Editing a nanobody against a cupin-domain protein

The target is a cupin type-2 domain-containing protein: MSTSATISIVSPAQFDQGTAQTPGCERRAAIAPELNIASAIWGGLFEVGPGSQTGVHHHGEQETIAYVLSGICEIRWGERGETVAKARTGDFIHVPAFLLHMEINPSKQEPFRWVVVRSTATPVVINLPDDAWPTLAVRS

The starting nanobody, numbered sequentially along its chain, is: QVQLQESGGGLVQAGGSLRLSCAASGNTDIIYIIGWYRQAPGKEREFVAAIARDGKTAYADSVKGRFTISRDNAKNTVYLQMNSLKPEDTAVYYCASASGEYWGQGTQVTVSS

Every structure and binding outcome here is a computed prediction, with no measurement behind it.

What happens to affinity when I30R is introduced into the binder's CDR1, where isoleucine only grazes target E79 and R80? Predicted affinity holds about steady. Arginine keeps just a faint contact with E79, so this side chain probably contributes little to the interface. The starting design remains the running best.

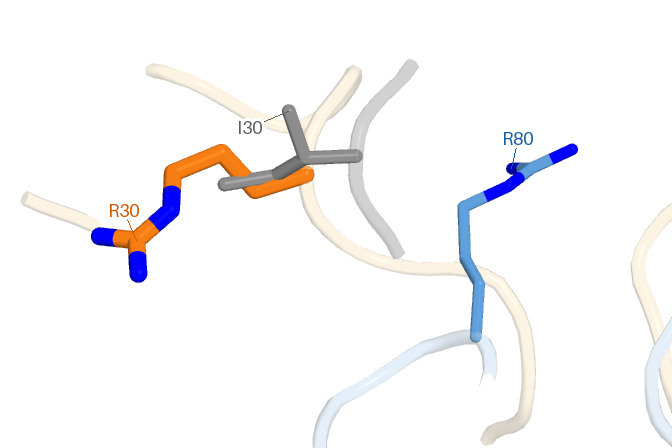
I30R near target R80, with the old side chain in gray, the new one in orange and the target's residues in blue. Each close-up shows one of several predicted models, with close polar atoms joined by dashes; only those that persist from model to model count as bonds in the text.

What is the binding outcome of D29N in CDR1 with K56R and T57E in CDR2? Binder D29 hydrogen-bonds through its backbone to target R80, K56 forms a salt bridge with target D131, and T57 brushes target P129. Binding is predicted to be impaired. The mutant has no reliable modelled placement, and the loss cannot be assigned to any one edit.

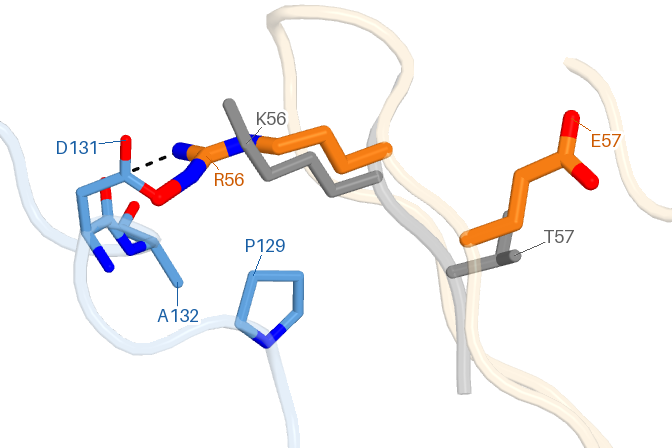
K56R and T57E beside target P129, D131 and A132.

After A52H, at a CDR2 alanine that just reaches target A132, how well does the binder bind? Less well than before, the prediction suggests. The new contacts are uncertain, but histidine's rigid, polar ring may be a poor match for the small nonpolar side chain of A132.

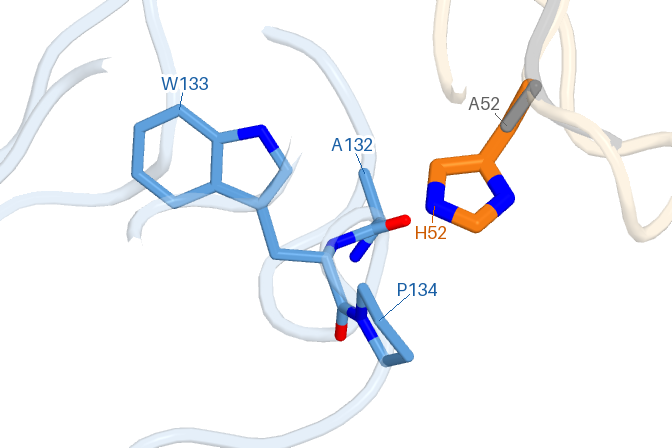
A52H laid onto the earlier design's pose, with target A132, W133 and P134.

If D54F, at a CDR2 position with no lasting target contact, were the only difference from the running best, would binding remain the same? Yes, it is expected to stay about the same. Phenylalanine finds no steady partner either, which may be why trading a charge for a ring matters little. The edit is not kept.

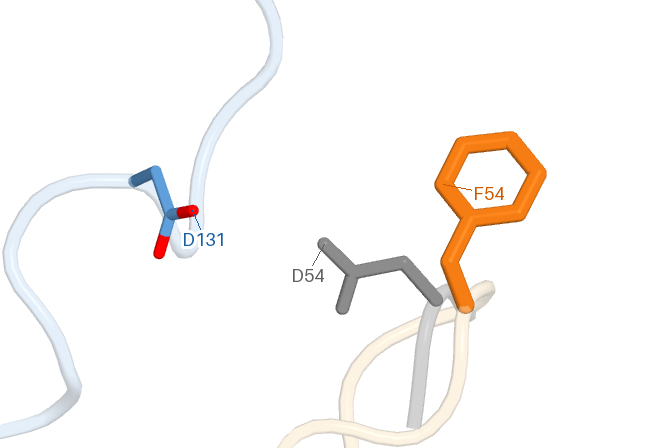
D54F with target D131.

What happens to affinity with A58N, where the CDR2 alanine rests against target L128? Predicted affinity falls. No dependable structure emerges, though a polar amide plausibly suits the leucine less well than a methyl group does, since it must shed water to lie there.

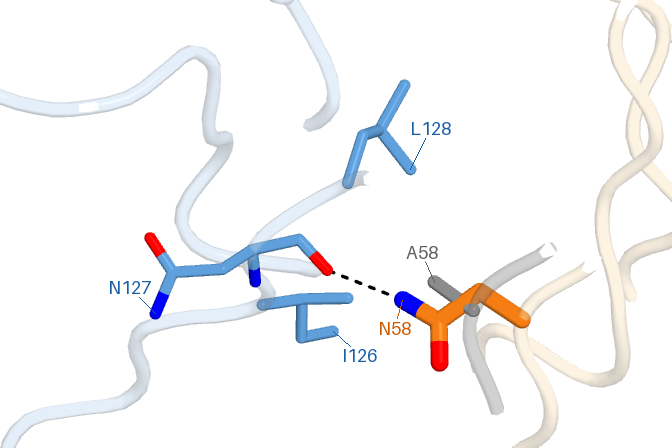
A58N beside target I126, N127 and L128.

How does binding respond to A98Y in CDR3? This alanine sits against target L100, and its backbone hydrogen-bonds to target E79 and to the backbone of L100. Modelled binding is impaired. The mutant cannot be placed with confidence; a large ring may prevent the close approach that backbone pairing requires.

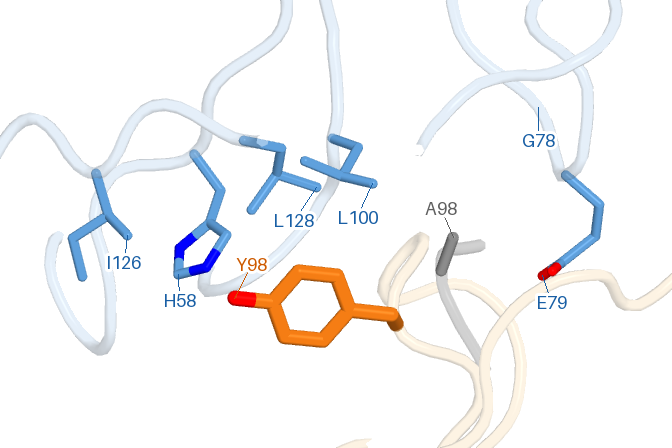
A98Y among target H58, G78, E79, L100, I126 and L128.

After A52I, replacing the CDR2 alanine that lightly touches target A132, how well does the binder bind? It is predicted to bind far better. Isoleucine nestles against target P129 and A132, while binder Y32 gains contact and a backbone hydrogen bond with target E79. The branched hydrocarbon probably fills nonpolar space that alanine leaves empty. This mutant becomes the running best.

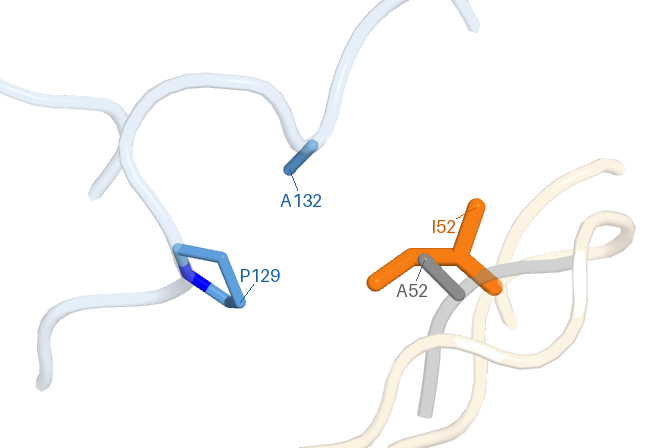
A52I with target P129 and A132.

If I52N alone replaced that isoleucine against target P129 and A132, would binding remain the same? No, it is expected to decrease. Asparagine hydrogen-bonds to the backbone of A132 but gives up the snug nonpolar fit. Binder Y32 also loses target E79, although it gains target W133 and binder I33 gains A132. These additions apparently cannot repay the lost packing.

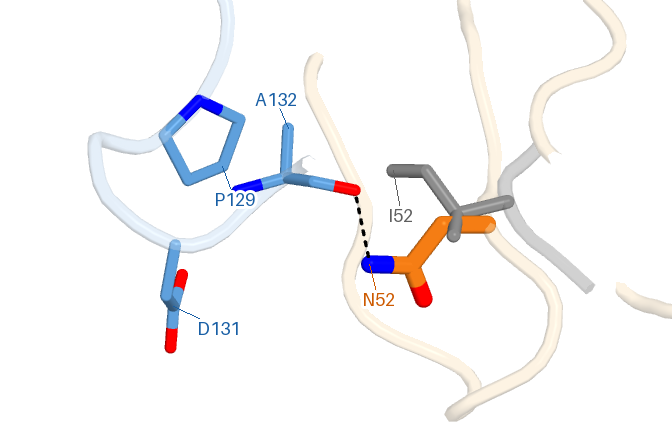
I52N beside target P129, D131 and A132.

What happens to affinity when K56R is introduced by itself? In the running best, this CDR2 lysine lies against target D131 and hydrogen-bonds to its backbone. Computed affinity falls. Arginine keeps the hydrogen bond and forms a salt bridge with D131, so the local contacts do not readily explain the drop. Changes around target E79 may matter: binder Y32 loses its hold there, and binder E101 brings a like charge close.

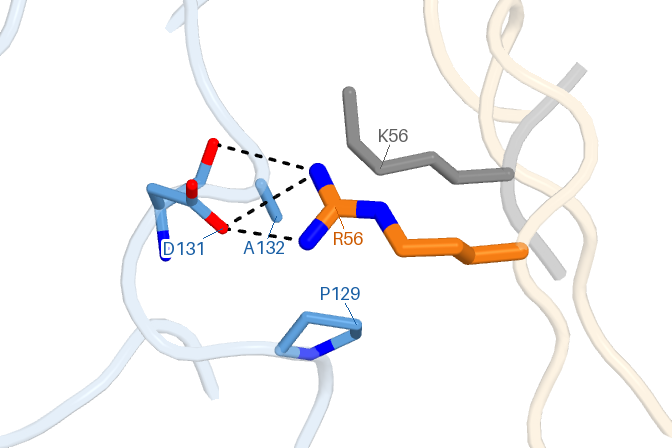
K56R with target P129, D131 and A132.

What is the binding outcome of Y32R, where the CDR1 tyrosine lies against target E79, R80 and P134 and makes a backbone hydrogen bond to E79? Predicted binding is severely impaired. Arginine retains only P134. Elsewhere, binder R45 loses a salt bridge with target E61, and binder D54 nears the like-charged target D131. A flexible positive side chain is probably a poor substitute for a ring beside the positive R80.

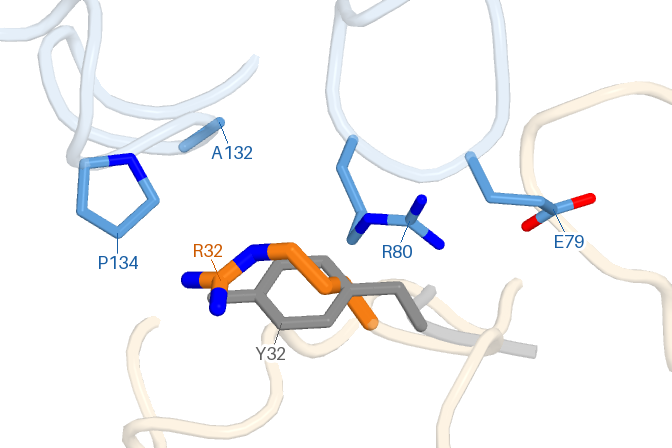
Y32R among target E79, R80, A132 and P134.

After K56P, replacing the lysine that touches target D131 and bonds to its backbone, how well does the binder bind? It is expected to bind less well. Proline meets target P129 but leaves D131. It has neither lysine's reach nor a hydrogen-bond donor, which may account for the loss.

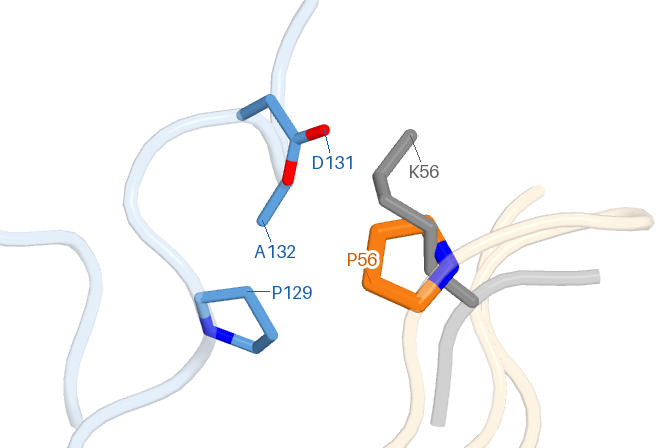
K56P beside target P129, D131 and A132.

If Y32M were the only edit, replacing the ring against target E79, R80 and P134, would binding remain the same? No, predicted binding decreases. Methionine keeps R80 and P134 but loses E79, and the salt bridge from binder R45 to target E61 again disappears. A flexible nonpolar chain seems to cover this patch less effectively than a flat ring.

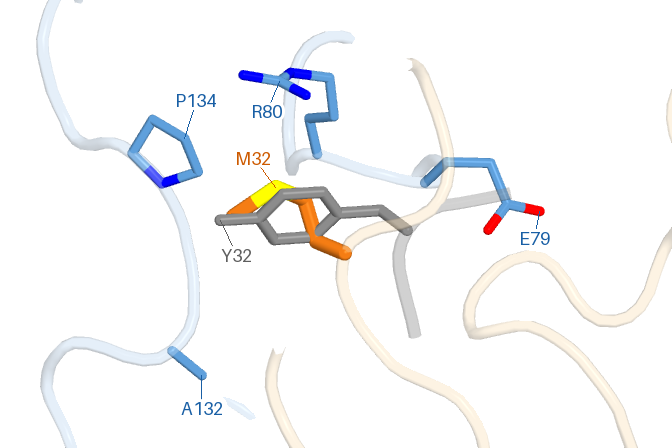
Y32M with target E79, R80, A132 and P134.

What happens to affinity with A98L, at the CDR3 alanine that touches target L100 and bonds through its backbone to target E79 and L100? Computed affinity falls sharply. No trustworthy arrangement of the complex is found. As with tyrosine here, the likely difficulty is too much bulk where the two backbones meet.

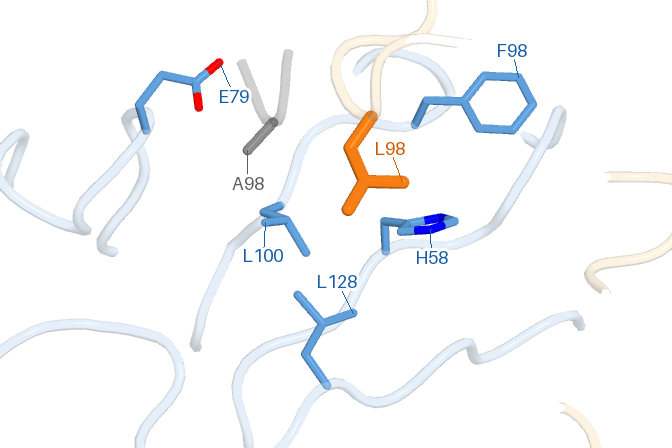
A98L among target H58, E79, F98, L100 and L128.

What is the binding outcome when Y32W, A58V and E101Q are introduced together? Binder Y32 contacts target E79, R80 and P134; A58 now only skims target N127, L128 and P129; and E101, in CDR3, has no steady partner. Predicted binding improves, and all three edits pass into the running best.

Tryptophan keeps R80 and P134 and, while giving up E79, hydrogen-bonds to the backbone of target A132. Valine settles against L128 and P129, glutamine stays free of the target, and binder K56 lies less closely against target D131. The new bond and fuller nonpolar contact could both help, but this mutant cannot separate the contributions of its edits.

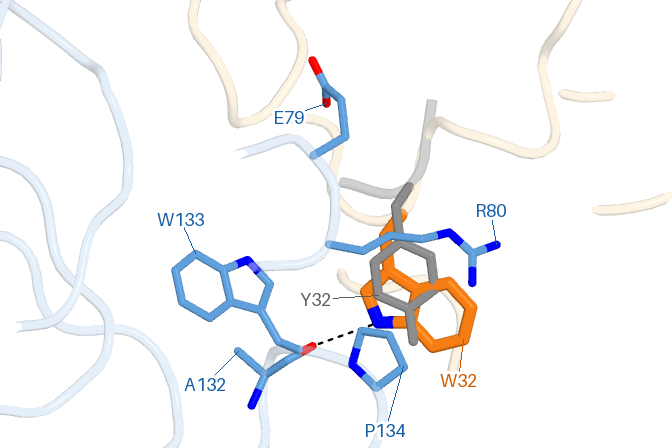
Y32W with target E79, R80, A132, W133 and P134.

After W32Y, I52L and A98S together, how well does the binder bind? Binder W32 touches target R80 and P134 and bonds to target A132, I52 rests on target P129 and A132, and A98 makes backbone bonds to target E79 and L100. The mutant is predicted to bind far less well.

Tyrosine keeps R80 and P134 but lacks the bond to A132, leucine meets the same partners as isoleucine, and serine holds L100 but loses the bond to E79. Binder I33 also slips off L100, and binder S99 loses its backbone bond to E79. Several small losses may add up, though no single edit can be blamed.

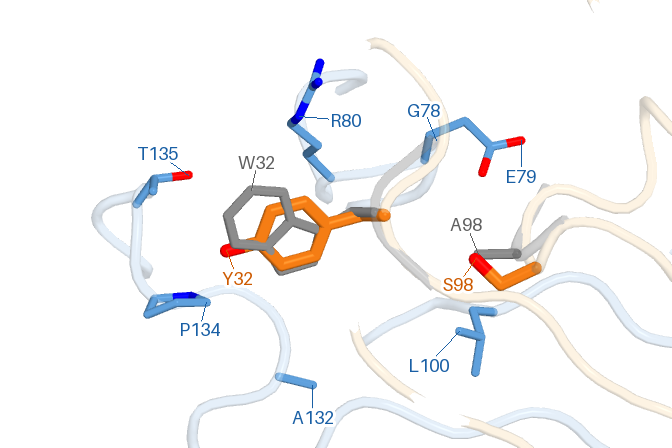
A98S and W32Y with target G78, E79, R80, L100, A132, P134 and T135.

If W32Y were the only difference from the running best, would binding remain the same? The tryptophan lies against target R80 and P134 and hydrogen-bonds to the backbone of target A132. No, binding is expected to decrease. Tyrosine preserves both packing contacts but not the bond. With V58 and Q101 unchanged, this isolates a predicted benefit of tryptophan, plausibly from its larger surface and the donor in its ring. Binder E44 also approaches the like-charged target E61, which may add to the loss.

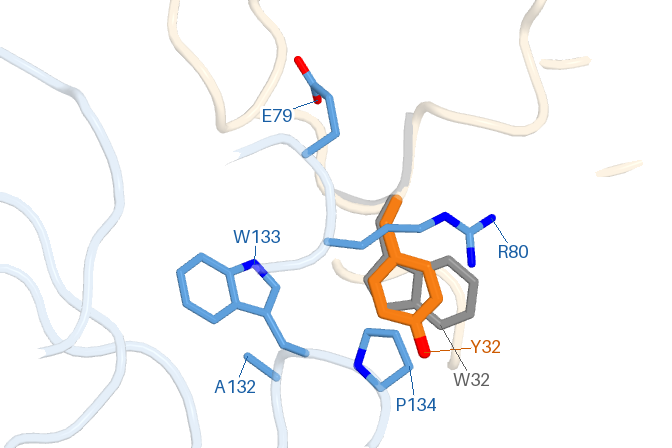
W32Y beside target E79, R80, A132, W133 and P134.

What happens to affinity when W32F replaces that same tryptophan beside target R80, A132 and P134? Modelled affinity falls. Phenylalanine covers R80 and P134 and also reaches target W133, but its side chain cannot hydrogen-bond to A132. An aromatic face seems to supply only part of what tryptophan offers.

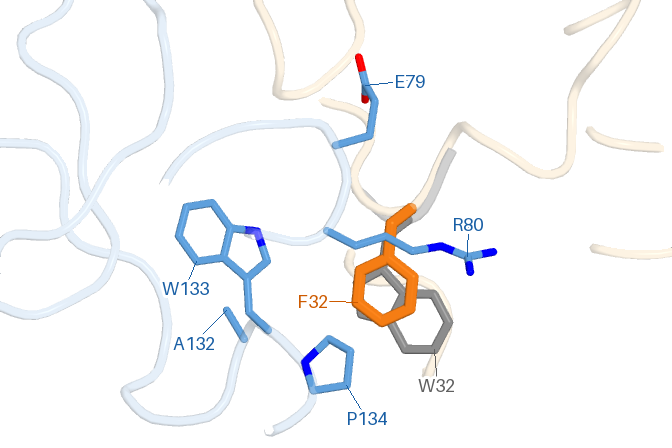
W32F among target E79, R80, A132, W133 and P134.

How does binding respond to I31F, I52W and S99K together? Binder I31, in CDR1, only brushes target E79; I52 sits on target P129 and A132; and S99, in CDR3, lies against E79 and hydrogen-bonds to it through both backbone and side chain. Predicted binding is greatly impaired.

The binder shifts on the target. Phenylalanine has no steady partner, the new tryptophan leaves P129 for E79 and R80 while keeping A132, and lysine abandons E79 despite its opposite charge, merely grazing target L99. Binder D29 and W32 both lose R80, and W32 loses its bond to A132. Excess bulk at 52 and the missing serine bonds are both plausible causes, but they cannot be told apart.

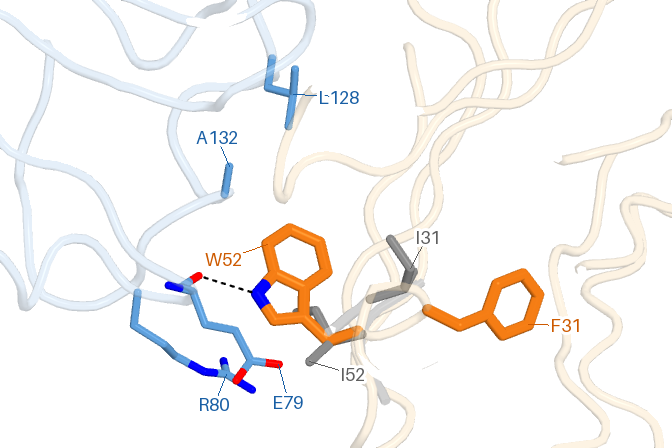
I52W and I31F, with the old binder laid onto the new pose, beside target E79, R80, L128 and A132.

The best design overall carries Y32W, A52I, A58V and E101Q. It is predicted to bind far better than the starting nanobody, with moderate confidence in the modelled interface.

Its sequence is: QVQLQESGGGLVQAGGSLRLSCAASGNTDIIWIIGWYRQAPGKEREFVAAIIRDGKTVYADSVKGRFTISRDNAKNTVYLQMNSLKPEDTAVYYCASASGQYWGQGTQVTVSS

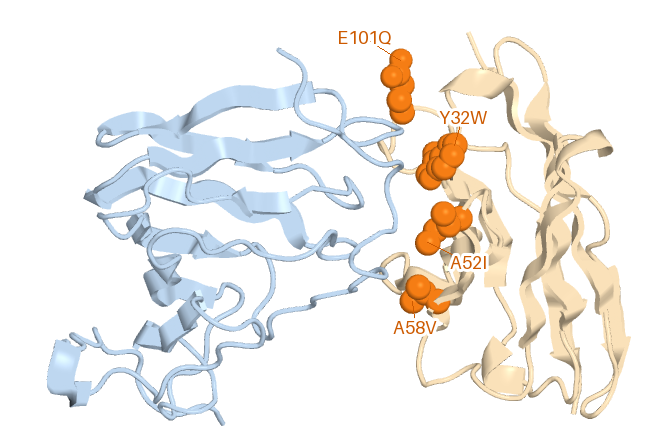
The whole final complex, with the target in pale blue, the binder in pale orange and the side chains that differ from the start as orange spheres.

Against this target, the predictions favor close nonpolar cover of the loop from L128 to P134. Isoleucine at binder position 52 fits target P129 and A132 better than alanine, histidine or asparagine. Tryptophan is preferred at 32, where it both lies against target R80 and P134 and bonds to the A132 backbone. Position 58 seems to suit a small nonpolar residue beside target L128, although valine, like Q101, is never tested alone. At 56, lysine reaching to target D131 is favored over arginine or proline.

The predictions also favor keeping CDR3 compact, with binder S97, A98 and S99 hydrogen-bonding to target E79 and A98 pairing with the backbone of target L100. The framework supplies further modelled contacts, untested by edits: binder Y37, R45 and W103 meet target F98, and binder F47 meets target H58 and I126. Binder positions 30 and 54 tolerate the edits tried without gaining from them. What the predictions advise against is bulk at 98, polar side chains at 52 or 58, and, at 32, giving up tryptophan, especially for arginine.